# Editing a nanobody against a YjfA family protein

The target was a YjfA family protein from Fictibacillus.

Target sequence: MRWSTGCSKDARTVRSVDIVCEETDLVRGEVYIRHSNKCHASWAQVYFGFPLEKGETGNAEIRQFDSHKIFMRLYDCASPGGNGKVSPGQLSCYSAMVNNPAGNYARAQGVWSKNGIYFWGFGNTSYY

Starting nanobody, numbered sequentially rather than by an antibody scheme: EVQLVESGGGLVQAGGSLRLSCVASGIIDGLNYMAWYRQPPGNERDWVATILKDRTYYADSVKGRFTVSRDNAKNTLYLQMNSLEPEDTATYYCWDIINDIWGQGTLVTVSS

Co-folded model of the target and the binder:
């Protein structure tokens, strides 16, 4: 699947959920599913409320499922087509796109990594 | 396509106030995911404030002095800056986080 100049133009946020640290209940940011009807495609984005600090990273993961909700593939911000994981000083990243025509599904997961713990905080959307 | 235009910058004495505006066009998701950054002369851009839906976040250096707000009817994001200090001198930018679009900036100069 190829990014086209039209895919981001009609994109809408179709799912969102908070990224939460389980131990503290701190809401660090949000993860979103963005969807383009023109391109039949979905991707994940994360936004943190304030810039990541030294020793932290962030990620957005998009999981593709077929019409029977069987897992097909996972892309994240570091996958080709994404813009890289969130580094210290940054607020956001986006994943590569997955195909998501009507009848198929996608889910996104936002990740806040800190102190060597990948899932220091996270959030999982429902299916879109 | 999203376009952002900042205004309201200028020269102000320390202790004074300014209100910056960021007028947006073409935003599909409204003004729910916006940020203010500033770039002091000769330095990198520094984060100032973020609005995510109903939550607002501020850099420690501006807490209690700056307030972000929005008027969705006018597609305008505001930054109210009070008790300005010379260290607040910078070009101020608004940022559409969702679409990764920056405005061209408005210069604020705070004289001692």
């Amino acid at each position: 699947m190829r990014w086209s100049t039209g895919c981001s133009k009609d994109a809408r946020t179709v799912r969102s959920v908070d990224i939460v640290c389980e131990e503290t209940d701190l809401v660090r940011g949000e993860v979103y599913i963005r969807h383009s009807n023109k391109c039949h495609a979905s991707w994940a984005q994360v936004y943190f409320g304030f810039p990541l600090e030294k020793g932290e990273t962030g990620n957005a993961e998009i999981r593709q499922f077929d019409s029977h909700k069987i897992f097909m593939r996972l892309y994240d911000c570091a996958s080709p087509g994404g813009n890289g994981k969130v580094s210290p000083g940054q607020l956001s990243c986006y994943s590569a796109m997955v195909n998501n025509p009507a009848g198929n599904y996608a889910r996104a997961q936002g990740v806040w990594s800190k102190n060597g713990i990948y899932f220091w905080g996270f959030g999982n959307t429902s299916y879109y | 396509e999203v376009q952002l235009v900042e205004s309201g910058g200028g020269l102000v004495q320390a202790g004074g106030s300014l209100r910056l505006s960021c007028v947006a066009s073409g935003i599909i998701d409204g003004l729910n995911y916006m940020a203010w950054y500033r770039q002091p002369p000769g330095n990198e851009r520094d984060w100032v404030a973020t609005i995510l839906k109903d939550r607002t976040y501020y850099a420690d250096s501006v807490k209690g002095r700056f307030t972000v707000s929005r008027d969705n009817a006018k597609n305008t994001l505001y930054l109210q800056m009070n008790s300005l200090e010379p260290e607040d001198t910078a070009t101020y930018y608004c940022w559409d986080i969702i679409n990764d679009i920056w405005g061209q900036g408005t210069l604020v100069t705070v004289s001692s």

All structures and binding outcomes here were computational predictions, and none came from an assay.

## The loops facing target Glu30 and Tyr32

The first variant had glycine in place of Lys53 in the binder's CDR2, and it was level by the score with the starting design, which remained the reference. Lysine had hydrogen-bonded to target Ser16 and formed a salt bridge with target Glu30 while lying against it. Glycine made no lasting contact, so those interactions apparently contributed little on balance.

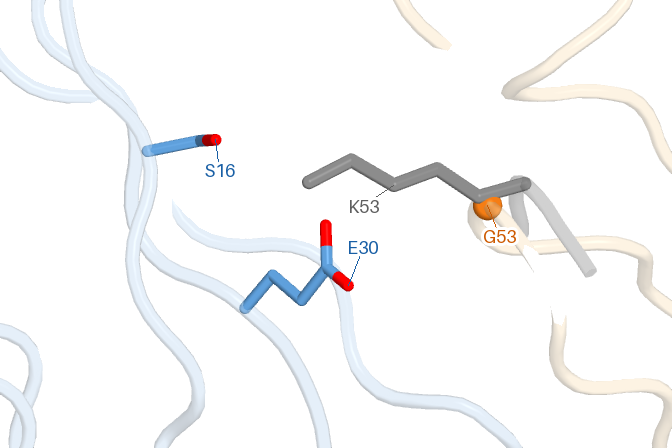
Glycine in place of Lys53 near target Ser16 and Glu30, with the old side chain gray, the new residue orange and target residues blue. Throughout, dashed lines are the polar contacts of just the one model drawn; some don't hold up in repeat predictions, and the text doesn't count them.

Valine in place of Leu52 in CDR2, together with tyrosine in place of Asn99 in CDR3, was predicted to weaken binding. Leucine had rested on target Gly29 and Tyr47, while asparagine only grazed target Arg34 and Tyr47. The model could not place this variant reliably, and the two edits' effects could not be separated.

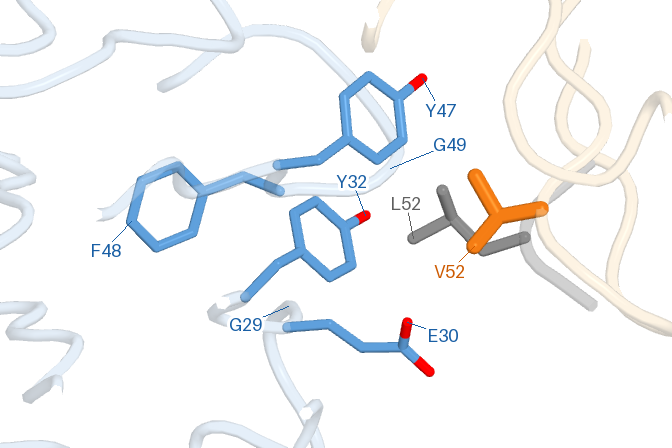
Valine in place of Leu52, with target Gly29, Glu30, Tyr32 and Tyr47.

With glutamine in place of Tyr33 in CDR1, the binder was more likely to bind, by the model, and this variant became the reference. Both side chains lay against target Tyr32, while binder Asp29 lost its hydrogen bond to target Thr13 and its salt bridge with target Arg34. The contacts did not explain the gain, though a slimmer, flexible side chain may have fitted more easily.

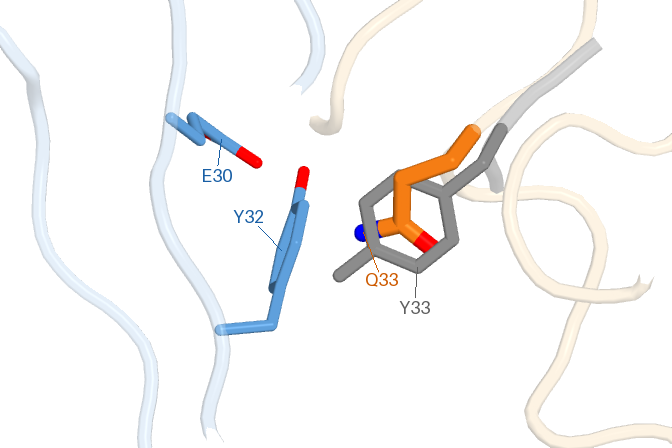
Glutamine in place of Tyr33, with target Glu30 and Tyr32.

Valine in place of Ile27, also in CDR1, left predicted binding about the same and was not kept. Neither residue touched the target consistently, so trimming one carbon probably mattered little to the interface.

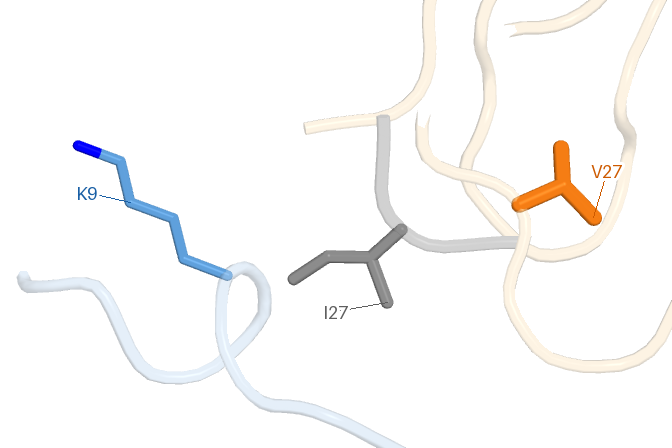
Valine in place of binder Ile27, with target Lys9.

## CDR2 and its neighbouring loops

A variant with arginine in place of Tyr57 in CDR2 and leucine in place of Asp100 in CDR3 was far inferior by the score. Tyrosine had covered target Gly49 and Phe50 and hydrogen-bonded to the backbone of target Val27, whereas aspartate had no stable contact. No dependable binding arrangement emerged. Exchanging a ring for a charged chain on a nonpolar patch was the likelier cause, though it was not tested alone.

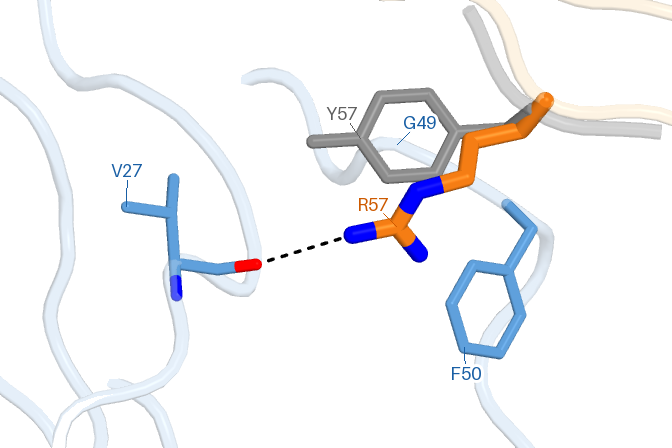
Arginine in place of Tyr57, with target Val27, Gly49 and Phe50.

Aspartate in place of Lys53 and glycine in place of Asp100 together made no clear difference to the score. The lysine's bonds to target Ser16 and Glu30 gave way to a negative charge close to that glutamate, and position 100 stayed out of contact. Elsewhere, binder Ile28 met target Arg12, and binder Asp29 gained a hydrogen bond to the backbone of target Thr13. These gains may have offset some repulsion, or the charge at 53 may have mattered little. The reference stood.

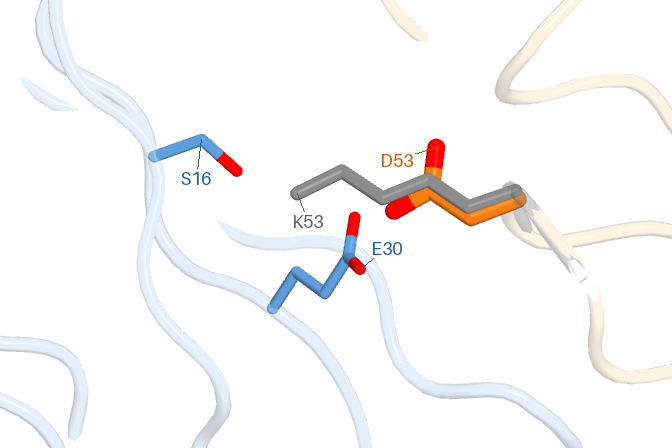
Aspartate in place of Lys53, with target Ser16 and Glu30.

Tyrosine in place of Gln33, combined with leucine in place of Ile98 in CDR3, made the binder less likely to bind, by the model. The restored ring touched target Tyr47 as well as Tyr32, and binder Asp29 recovered its bonds to target Thr13 and Arg34. Leucine reproduced isoleucine's packing against target Tyr32 and Arg34 and its backbone hydrogen bond to target Gln45. The added contacts could not account for the decline, but it agreed with the earlier preference for glutamine at 33.

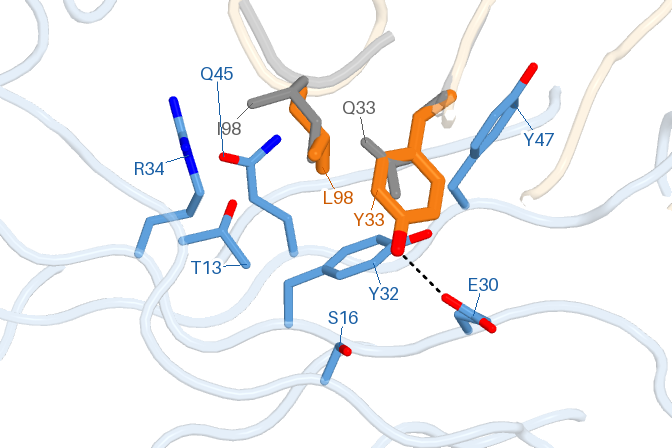
Tyrosine in place of Gln33 and leucine in place of Ile98, with target Tyr32, Arg34, Gln45 and Tyr47.

## The charged positions of CDR1 and CDR2

Glutamate in place of Asp29 in CDR1 and histidine in place of Arg55 in CDR2 were together predicted to strengthen binding, and both passed into the reference. Aspartate had only brushed target Arg12 and Thr13. The longer glutamate lay against both, hydrogen-bonded to the threonine's backbone and formed a salt bridge with target Arg34. Histidine stayed against target Val27 and replaced arginine's salt bridge to target Asp18 with a hydrogen bond, while binder Ile98 lost touch with target Arg34. Glutamate's reach may have helped, but neither edit was isolated.

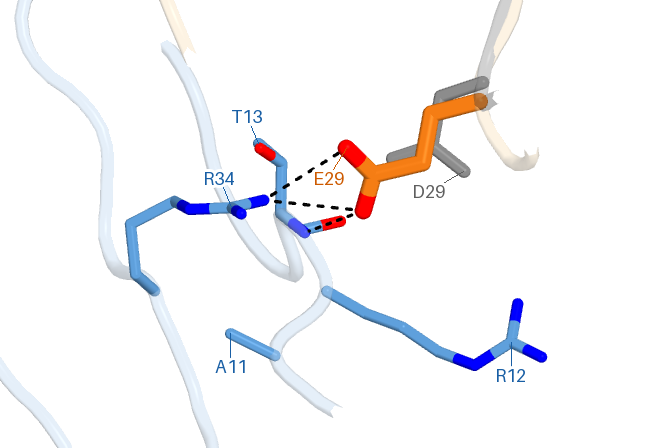
Glutamate in place of Asp29, with target Arg12, Thr13 and Arg34.

The score hardly moved with arginine in place of Lys53, and lysine was retained. Arginine preserved the hydrogen bond to target Ser16 and the packing against target Glu30, and added salt bridges with target Asp18 and Glu30. Surface ion pairs often barely repay the cost of displacing water, which could explain the indifference to charge here.

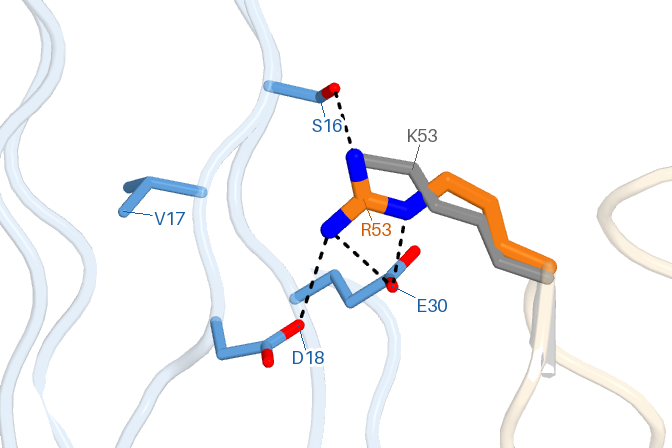
Arginine in place of Lys53, with target Ser16, Asp18 and Glu30.

## Side chains around target Tyr47 and Phe50

Isoleucine in place of Leu52 was inferior by the score. Leucine had fitted against target Gly29, Glu30 and Tyr47, but its isomer reached only the glutamate. The two are equal in size and similarly hydrophobic, so shape, and the lost packing that followed from it, probably explained the difference.

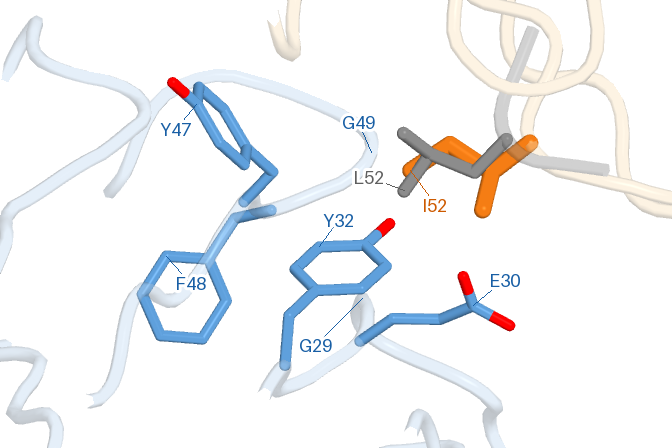
Isoleucine in place of Leu52, with target Gly29, Glu30 and Tyr47.

Tried alone, leucine in place of Ile98 left the binder about as likely to bind, by the model, and the reference was unchanged. Both residues leaned on target Tyr47, and the other contact shifted from target Tyr32 to Arg34. This site seemed to accept either aliphatic shape.

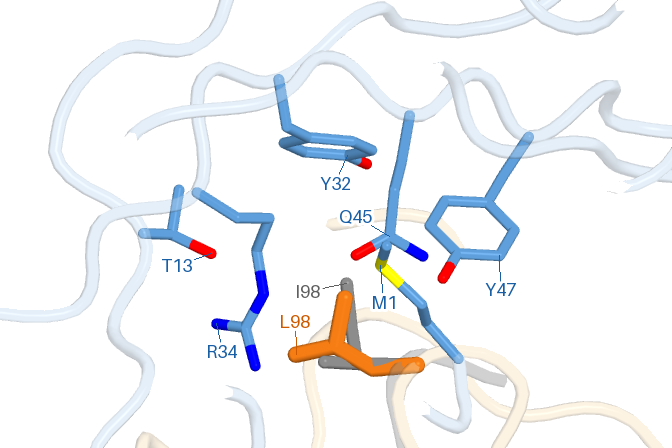
Leucine in place of Ile98, with target Tyr32, Arg34 and Tyr47.

The next variant combined leucine in place of Ile28, glutamine in place of Tyr57 and tryptophan in place of Asn99, and it was predicted to weaken binding sharply. The model found no convincing complex. Binder Ile28 had made no persistent contact and Asn99 had only skimmed target Arg34, so suspicion fell on losing the ring over target Gly49 and Phe50, along with its hydrogen bond to target Val27. The bulky tryptophan could also have interfered.

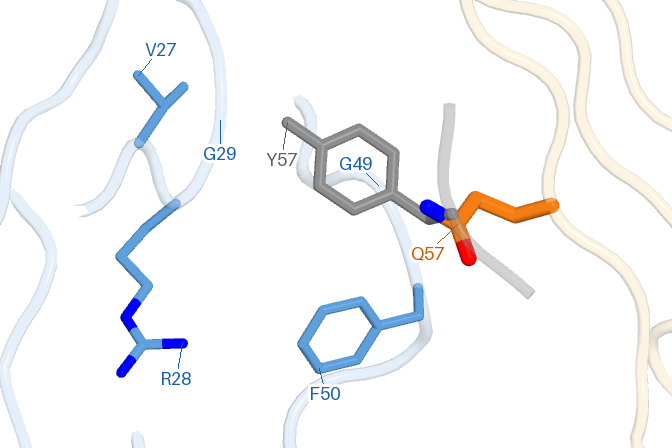
Glutamine in place of Tyr57, with target Val27, Gly49 and Phe50.

Phenylalanine in place of Tyr57, with methionine in place of Ile97 in CDR3, was superior by the score and became the reference. Phenylalanine still covered target Gly49 and Phe50, though it lacked the hydroxyl to bond with target Val27. Methionine preserved isoleucine's packing and backbone hydrogen bond with target Tyr47 and also extended to target Leu91. The credit could not be divided, but the tyrosine hydroxyl appeared dispensable.

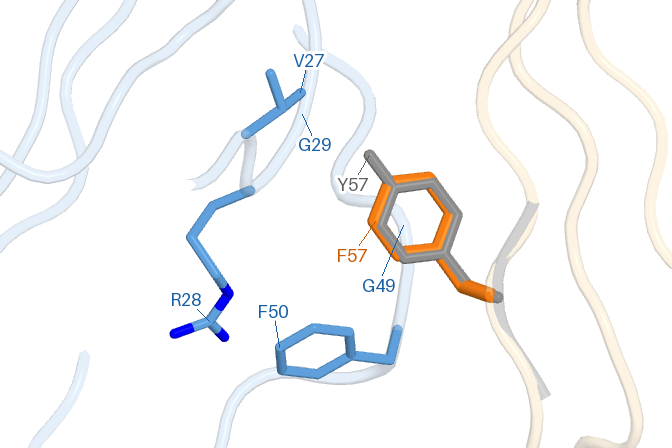
Phenylalanine in place of Tyr57, with target Val27, Gly49 and Phe50.

By the model, the binder was much less likely to bind with alanine in place of Phe57 and aspartate in place of Asn99. Its position on the target became uncertain. Asparagine had held no regular contact, whereas phenylalanine had covered target Gly49 and Phe50, a surface that a methyl group could hardly span. This again suggested a need for the ring, although the added charge may have contributed.

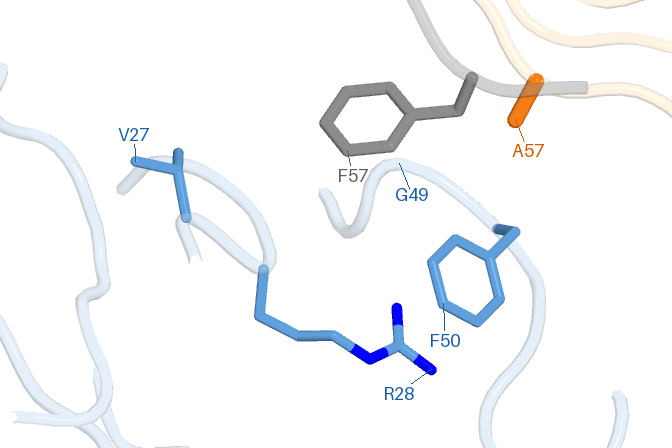
Alanine in place of Phe57, with target Val27, Arg28, Gly49 and Phe50.

## Positions across the three CDRs

Aspartate in place of Glu29, paired with glycine in place of Asp100, was inferior by the score. Aspartate matched glutamate's contacts with target Arg12, Thr13 and Arg34 and added another hydrogen bond to the threonine. Position 100 remained away from the target. The contacts offered no explanation, but since Gly100 had appeared earlier in a neutral variant, the shorter acid at 29 was the more plausible cause.

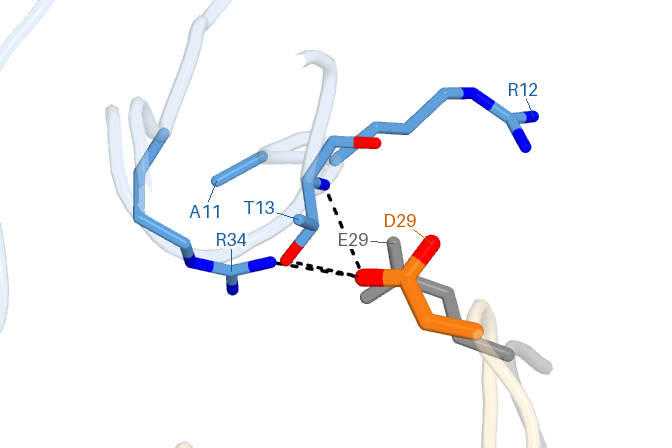
Aspartate in place of Glu29, with target Arg12, Thr13 and Arg34.

Valine in place of Leu52, glycine in place of Lys53 and leucine in place of Ile98 were jointly predicted to strengthen binding, and all were carried forward. Valine kept leucine's contact with target Tyr47 and touched target Glu30 instead of Gly29. Glycine gave up the bond to target Ser16 and only skimmed target Glu30 and Tyr32, while position 98 stayed against target Arg34 and Tyr47.

Binder Gln33 now reached target Tyr47 and binder His55 reached target Glu30, although binder Met97 lost its backbone hydrogen bond. Gly53 and Leu98 had each been neutral alone, and Val52 had belonged to an inferior pair, so the benefit may have depended on the combination, with two smaller neighbours letting CDR2 settle differently.

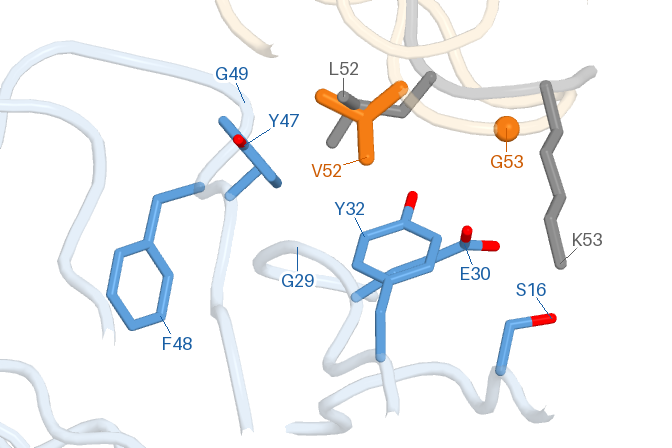
Valine in place of Leu52 and glycine in place of Lys53, with target Ser16, Gly29, Glu30 and Tyr47.

Predicted binding weakened greatly with isoleucine in place of Val52 and leucine in place of Phe57. Valine had sat against target Glu30 and Tyr47, and phenylalanine had spanned target Val27, Arg28, Gly49 and Phe50. The variant could not be placed with confidence. Either edit could have been responsible, since isoleucine at 52 had been unfavorable alone and leucine lacked the broad, flat face of a ring.

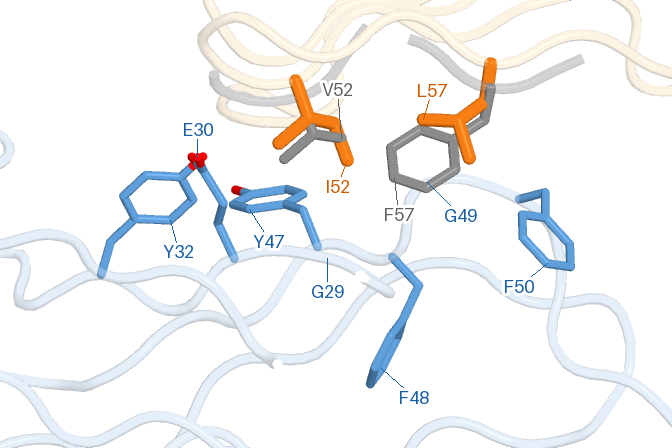
Isoleucine in place of Val52 and leucine in place of Phe57, with target Glu30, Tyr47, Gly49 and Phe50.

A variant with tyrosine in place of Met97 was far inferior by the score. Like methionine, tyrosine lay against target Tyr47 and Leu91, and it added a hydrogen bond to the backbone of target Phe48. Those contacts did not explain the drop, though a rigid ring may have fitted poorly where aliphatic chains had been accepted.

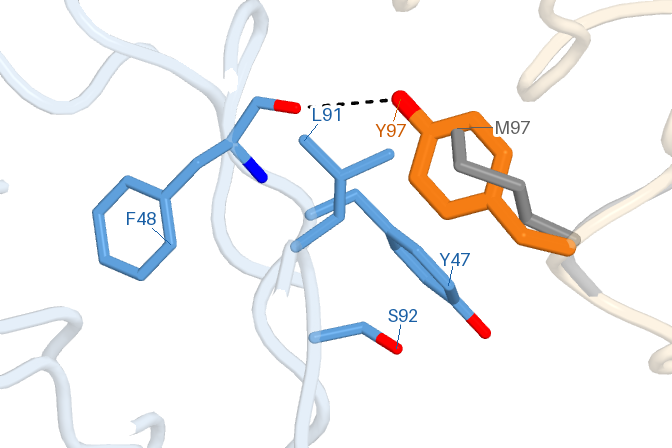
Tyrosine in place of Met97, with target Tyr47, Phe48 and Leu91.

## What the target wants from a binder

The best design carried Glu29, Gln33, Val52, Gly53, His55, Phe57, Met97 and Leu98. It was far superior to the start by the score, and its interface was predicted with confidence.

Final sequence: EVQLVESGGGLVQAGGSLRLSCVASGIIEGLNQMAWYRQPPGNERDWVATIVGDHTFYADSVKGRFTVSRDNAKNTLYLQMNSLEPEDTATYYCWDMLNDIWGQGTLVTVSS

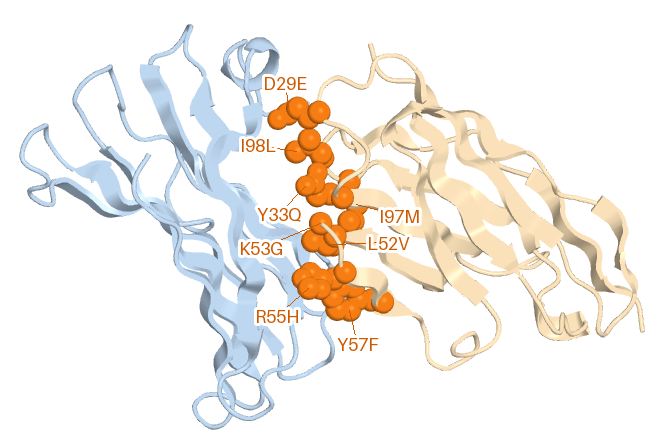
The whole final complex, with the target pale blue, the binder pale orange and side chains that differ from the start as orange spheres.

The predictions favored an aromatic ring at binder position 57, over target Gly49 and Phe50. Beside it, the unedited binder Trp47 lay against target Phe50 and Pro51, and binder Thr50 hydrogen-bonded to the backbone of target Gly49. Around target Tyr47, they favored modest aliphatic side chains: valine at 52 next to glycine at 53, methionine at 97 reaching target Leu91, and leucine or isoleucine at 98. The preferred polar contacts came from glutamine at 33 against target Tyr32, glutamate at 29 paired with target Arg34, and histidine at 55 bonded to target Asp18, the last two having been introduced together.

The predictions argued against isoleucine at 52 and tyrosine at 33 or 97. Every variant that removed the ring at 57 or replaced Asn99 also fared worse, though always with other edits present. Charge at 53 brought no clear benefit, and extra hydrogen bonds or salt bridges were not, by themselves, a dependable route to stronger predicted binding.